# A nanobody against the Alphabaculovirus 25K FP protein frameshift mutant

A tyrosine on a short helix, with aspartates close by, was the landmark of the site modelled on this target, a frameshift mutant of the Alphabaculovirus 25K FP protein. The binder was a 113-residue nanobody (VHH). All structures and binding effects described here were predicted by computation, and none was measured at the bench.

Target sequence: METDLINVPILKSLIKHEIDRSVNDNMSVIKGKIKKLENDKLNDTVEIYGIHDRKLYNKKIRNNYVRKICTLLDLDYRLVAETDFEKNHICVKLSNAVTAKEWQTRSREVRLKNYDLDIDYDGPVKIFVAATAEHKQLLKKNS

Starting nanobody: QVQLVESGGGLVQPGRSLRLSCAASGYTFPIPVMAWYRQAPGKQRELVASITYFGLTKYADSVKGRFTISRDNGKNTVYLQMNSLKPEDTAVYYCNVGYGRYWGQGTQVTVSS

Folding the sequences together gives this model.
Amino acid sequence: METDLINVPILKSLIKHEIDRSVNDNMSVIKGKIKKLENDKLNDTVEIYGIHDRKLYNKKIRNNYVRKICTLLDLDYRLVAETDFEKNHICVKLSNAVTAKEWQTRSREVRLKNYDLDIDYDGPVKIFVAATAEHKQLLKKNS
Amino acid sequence: QVQLVESGGGLVQPGRSLRLSCAASGYTFPIPVMAWYRQAPGKQRELVASITYFGLTKYADSVKGRFTISRDNGKNTVYLQMNSLKPEDTAVYYCNVGYGRYWGQGTQVTVSS
Repeated sequence: METDLINVPILKSLIKHEIDRSVNDNMSVIKGKIKKLENDKLNDTVEIYGIHDRKLYNKKIRNNYVRKICTLLDLDYRLVAETDFEKNHICVKLSNAVTAKEWQTRSREVRLKNYDLDIDYDGPVKIFVAATAEHKQLLKKNS
Repeated sequence: QVQLVESGGGLVQPGRSLRLSCAASGYTFPIPVMAWYRQAPGKQRELVASITYFGLTKYADSVKGRFTISRDNGKNTVYLQMNSLKPEDTAVYYCNVGYGRYWGQGTQVTVSS
């Protein structure tokens, strides 16, 4: 009788604590899986920044620059599945994530400039493996 | 290790010609831009000419029409044909790759009577 009266509030608190712990654990696992899926979806895509041409929305012009970059970085243009232009960069979808990482690595070694692409402008051309918006901000601050 | 070896310098009379060559080795990718700079005693090193992998050229105003830059991508070699040489062209000429990253040892060009 005494145990029953005290047990109800104590038992509810213990049950709530265990439920909260389980929810937190499951949310952490789910967040980790979501993050992995988002990164996997972008792993085979690179983003090209800094090309000083106002006509990158035109597929022929865009693809010509991508082909020149492949030549300069000794990369196979046939591994390019698709290109697109977003507000300030070219997106290049590649055949796999290993190829995308290779583009980023070779870009850092060669240090391309617009002049290398026959553009009379001294600014750099940089290539990154695509990432979430939060990660992109971190990379910009640290680069 | 990237190495640049210049050749073709020397002493010549005004109005004569020289051809400089620079062979690059140890570079694992196609070389995007190759350039010639020069430095006269007491002066800063200045760009003479540059050429992209795809053949776009730039020249200093003082050498336009007299100098011609060219390259052989198969040999990773850049050339500077210097015609109508003047005493003010006297300098050490340097081969450059990588926008200042790699330099040759230089070759002396002297234009004097």

Numbering runs sequentially along each chain and follows no antibody scheme. The tyrosine was the target's Y115, and the nanobody's V33, S50, T52, L56 and K58 gathered around it. The site also took in the target's helical residues K68, T71 and L72, and a stretch from R106 to K113. Each round was built on the best design so far, called the incumbent, and compared with it.

Round 1. Y53I, in CDR2, was predicted to destabilize the complex severely. The tyrosine had lain against the target's T71 and L72, whereas the isoleucine variant could not be placed reliably. Isoleucine is hydrophobic, but it probably lacked the reach and flat face to cover this patch of helix.

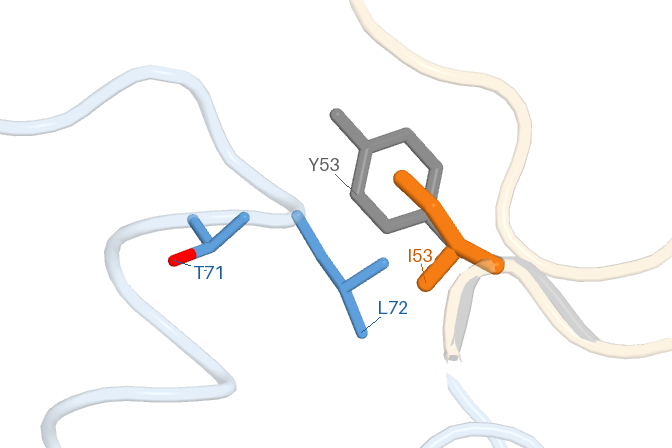
Y53I is overlaid on the earlier design's pose beside target T71 and L72, with the old side chain gray, the new one orange and target residues blue. These views use one predicted model apiece and draw its polar contacts as dashes; the description keeps to bonds found in a majority of the models.

Round 2. The calculation favored L56K, also in CDR2. Lysine rested against the target's Y115 and D118 just as leucine had, so the contacts alone did not explain the gain. Plausibly its long carbon chain preserved the packing while its positive tip suited the nearby target aspartates D118 and D120. This variant became the incumbent.

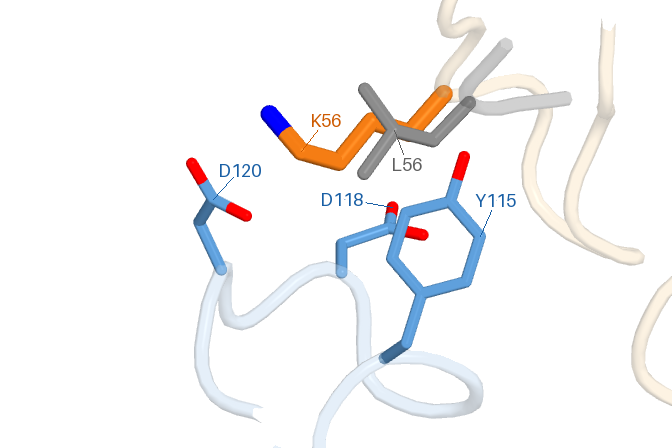
L56K is shown with target Y115, D118 and D120.

Round 3. V33T, in CDR1, was predicted to be helpful. Valine had packed against the target's Y115 and D116. Threonine, similar in shape but carrying a hydroxyl, stayed against Y115 and hydrogen-bonded to D116, probably a better partner for a carboxylate than a methyl group. The neighboring nanobody residue P32 also gained contact with the target's L72, V110 and L112. The incumbent now carried L56K and V33T.

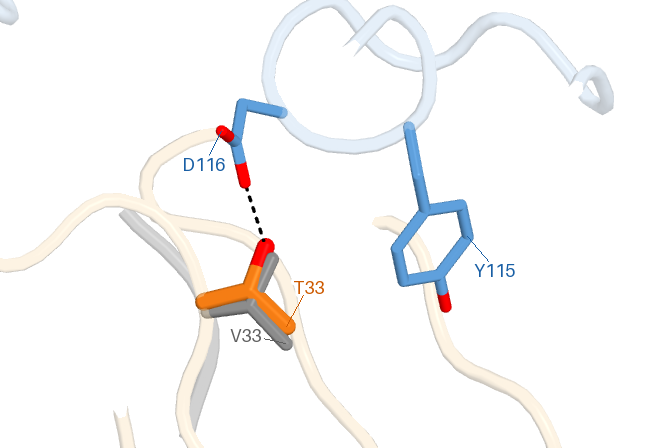
V33T is shown with target Y115 and D116.

Round 4. With Y99F in CDR3, the nanobody was less likely to bind, by the model. Phenylalanine kept the packing on the target's K113 and D116 and added Y115, but the tyrosine's hydrogen bond to D116 disappeared. Elsewhere, the nanobody's F54 and K56 made new contacts with target D118, while P32 left target L72. The missing hydroxyl seemed to matter more than the added contacts, and Y99 stayed.

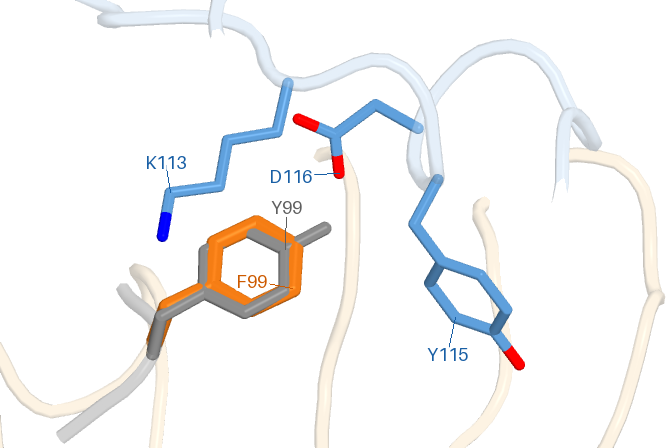
Y99F is shown with target K113, Y115 and D116.

Round 5. F54L, in CDR2, was strongly disfavored by the calculation. The phenylalanine ring had spanned the target's K68, T71 and L72, and with leucine no dependable binding arrangement emerged. A smaller hydrophobic side chain was apparently not enough to span that surface.

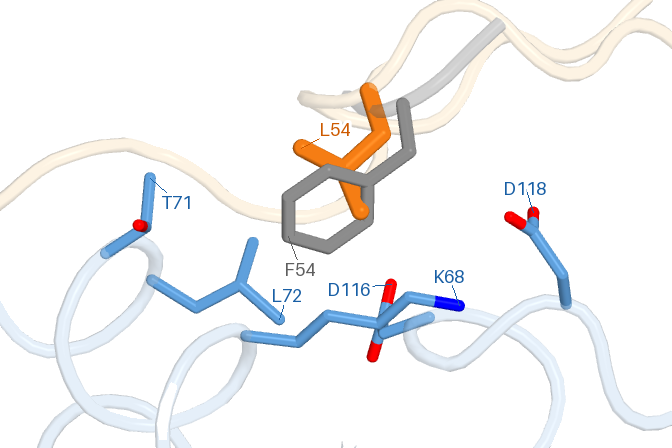
F54L is shown with target K68, T71, L72, D116 and D118.

Round 6. F54I was predicted to be very harmful. In place of the ring's packing on target K68, T71 and L72, the model offered only an uncertain placement. Moving the branch closer to the backbone made no useful difference from leucine, suggesting that the size or flatness of the ring was what counted.

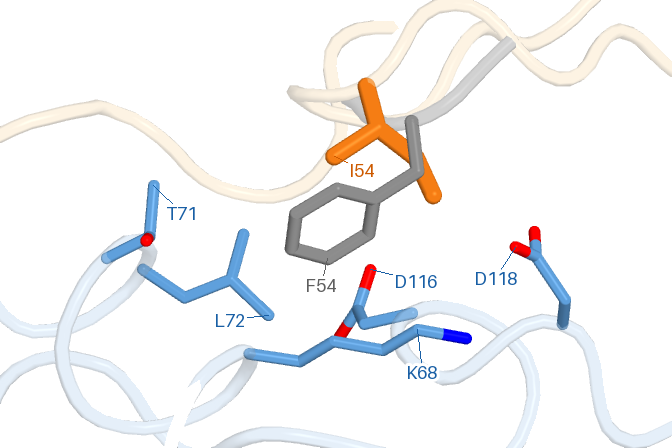
F54I is shown with target K68, T71, L72, D116 and D118.

Round 7. F29T in CDR1 and T57N in CDR2, made together, were predicted to be harmless, with no clear gain. The phenylalanine had leaned on the target's R106, E109 and V110, while the threonine touched D74 instead. Nanobody position 57 only grazed target Y115 before and after. The ring at 29 therefore looked dispensable, although the two replacements could have offset each other. Neither was carried forward.

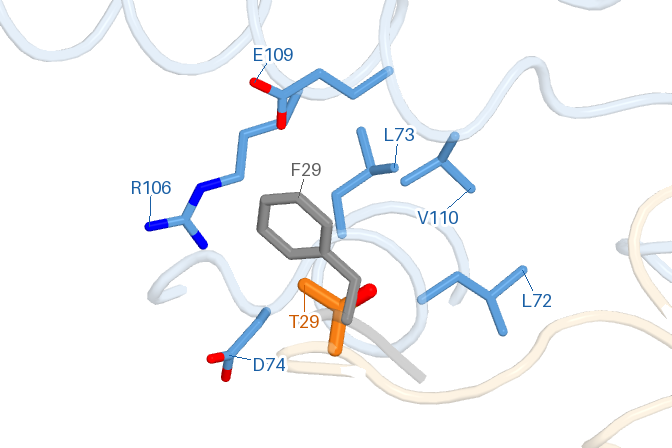
F29T is shown with target L72, L73, D74, R106, E109 and V110.

Round 8. A large destabilization of the complex was predicted for Y99K. Lysine gave up the tyrosine's packing on target K113 and D116 and its hydrogen bond to D116, lying instead on Y115 and forming a salt bridge with D122. The nanobody's K56 lost its hold on target Y115 and bonded to the backbone of D118. The new charge pair apparently could not make up for losing both ring and hydroxyl.

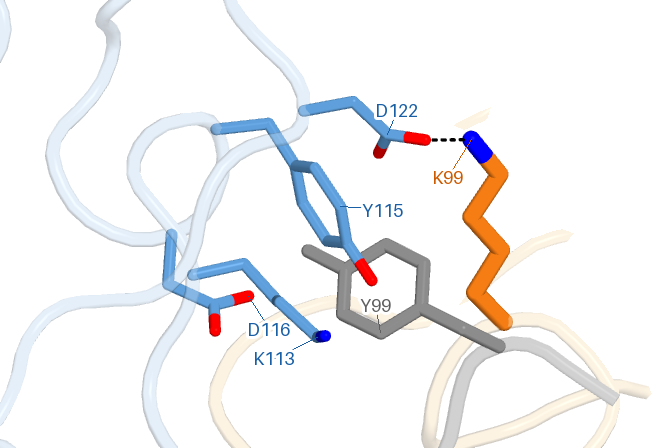
Y99K is shown with target K113, Y115, D116 and D122.

Round 9. Y53K left the nanobody much less likely to bind, by the model. The tyrosine's seat on target T71 and L72 gave way to no trustworthy pose. Lysine has length but no broad face, and the target's nearby K68 may have repelled it. Together with the isoleucine result, this pointed to a need for the ring.

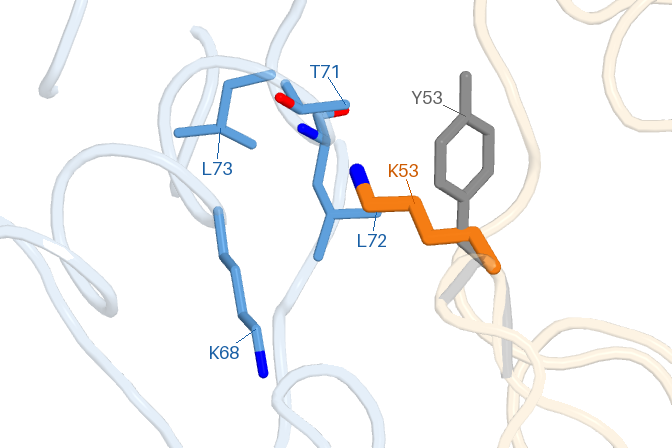
Y53K is overlaid on the earlier design's pose beside target K68, T71, L72 and L73.

Round 10. The calculation heavily disfavored P32Y in CDR1 combined with S50E in CDR2. Proline had nestled among the target's L72, V110, L112 and D116, and serine had hydrogen-bonded to Y115. The double variant could not be positioned with confidence. Both new side chains were larger and might have crowded the interface, but their effects could not be separated.

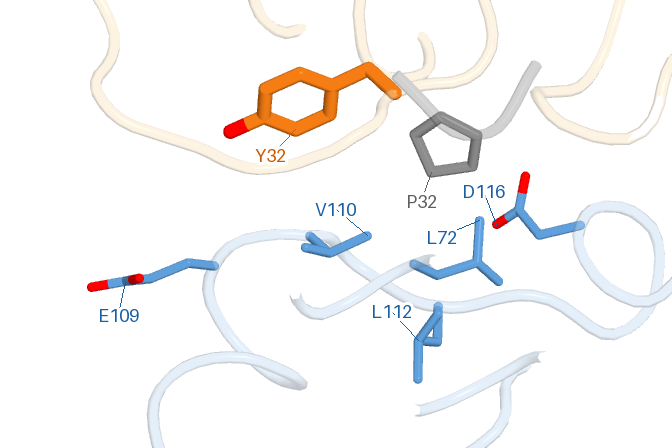
P32Y is shown with target L72, E109, V110, L112 and D116.

Round 11. P32H alone was predicted to be very harmful. No reliable arrangement replaced the proline's fit against target L72, V110, L112 and D116. Histidine is bulkier and more polar, probably a poor match for this largely hydrophobic spot, and it also removes the restraint that proline puts on a loop.

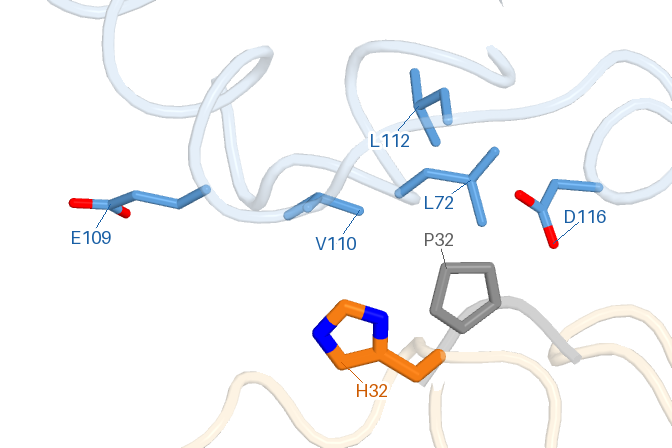
P32H is shown with target L72, E109, V110, L112 and D116.

Round 12. F54S was predicted to destabilize the complex greatly. Serine abandoned the ring's contacts with target K68, T71 and L72 and hydrogen-bonded to D118. The nanobody's P30 and P32 both came off target L72, and S50 lost its bond to Y115. New backbone hydrogen bonds, from nanobody T33 to target D116 and from K56 to Y115, did not compensate, nor did a contact between F29 and target D74. The ring seemed to help hold CDR1 against the helix too.

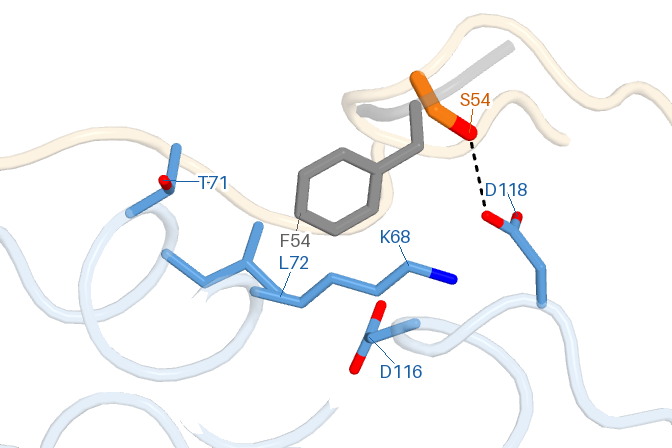
F54S is shown with target K68, T71, L72, D116 and D118.

Round 13. By the model, F54R made binding far less likely. The packing on target K68, T71 and L72 was replaced by no credible pose. Arginine is large and has a flat end, but that end is charged, and it presumably suited neither the hydrophobic L72 nor the positive K68.

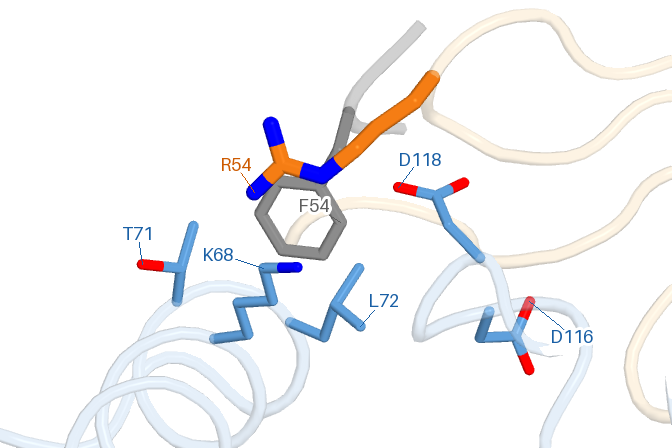
F54R is shown with target K68, T71, L72, D116 and D118.

Round 14. P32D was strongly disfavored by the calculation. The model could not settle on a placement once the proline's contacts with target L72, V110, L112 and D116 were gone. Aspartate is small, so bulk could not explain every loss at this position. It would have put a charge among hydrophobic side chains and beside the like-charged D116, while also freeing the loop.

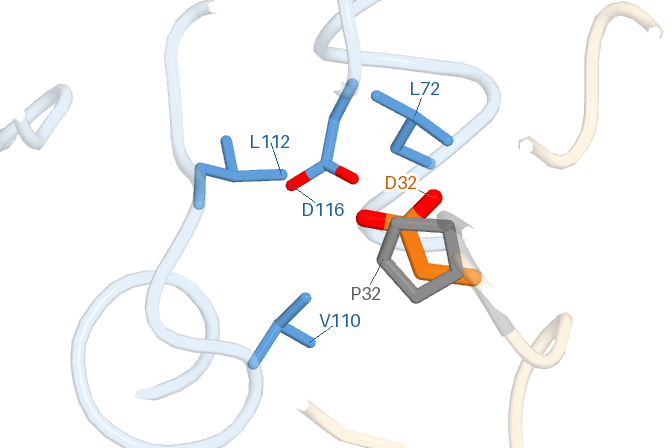
P32D is shown with target L72, V110, L112 and D116.

Round 15. S50D and I51T, together in CDR2, were predicted to stabilize the complex. Aspartate kept the serine's hydrogen bond to target Y115 and also packed against that residue, while position 51 made no lasting contact with the target in either form. A carboxylate is a good acceptor for a tyrosine hydroxyl, which could explain the gain, but neither replacement was tried alone. Both entered the incumbent.

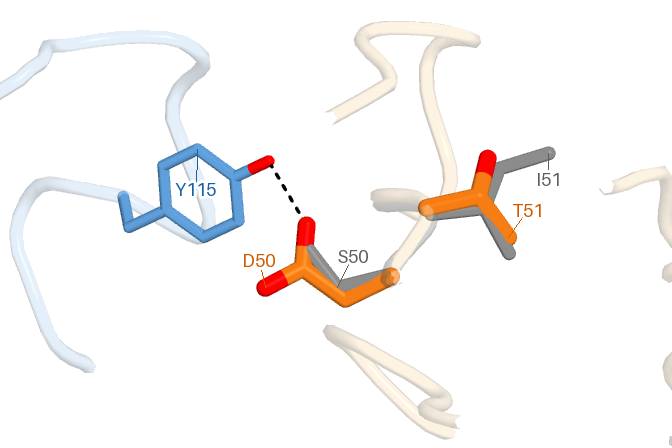
S50D and I51T are shown with target Y115.

The best design overall carried V33T, S50D, I51T and L56K. It was predicted to bind far better than the starting nanobody, and its interface was modelled with confidence. In it, the salt bridge to target D120 came from the nanobody's K56, where at the start it had come from K58.

Final nanobody: QVQLVESGGGLVQPGRSLRLSCAASGYTFPIPTMAWYRQAPGKQRELVADTTYFGKTKYADSVKGRFTISRDNGKNTVYLQMNSLKPEDTAVYYCNVGYGRYWGQGTQVTVSS

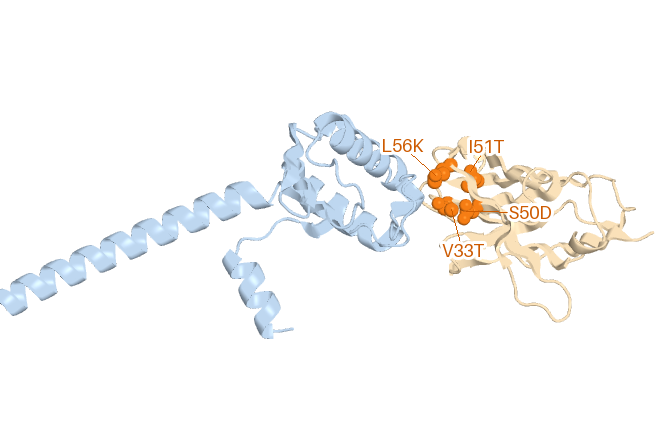
The whole final complex is shown with the target pale blue, the nanobody pale orange and the side chains that differ from the start as orange spheres.

For this target, the predictions favored compact or aromatic side chains on the hydrophobic side of the site. The nanobody's Y53 and F54 covered the target helix at T71 and L72, and P32 fitted among target L72, V110 and L112. Every substitute tried at these positions fared far worse, though no other aromatic was tried at 53 or 54.

Around the target's Y115 and its aspartates, the predictions favored side chains that both packed and offered a polar partner: threonine at nanobody position 33 and tyrosine at 99 for D116, lysine at 56 near D118 and D120, and aspartate at 50, in company with T51, for Y115. Positions 29 and 57 appeared more tolerant, at least as a pair. The changes to avoid, by the model, were replacing the proline at 32, removing the hydroxyl at 99, and trading the rings at 53, 54 or 99 for non-aromatic side chains, even when that brought a new hydrogen bond or salt bridge.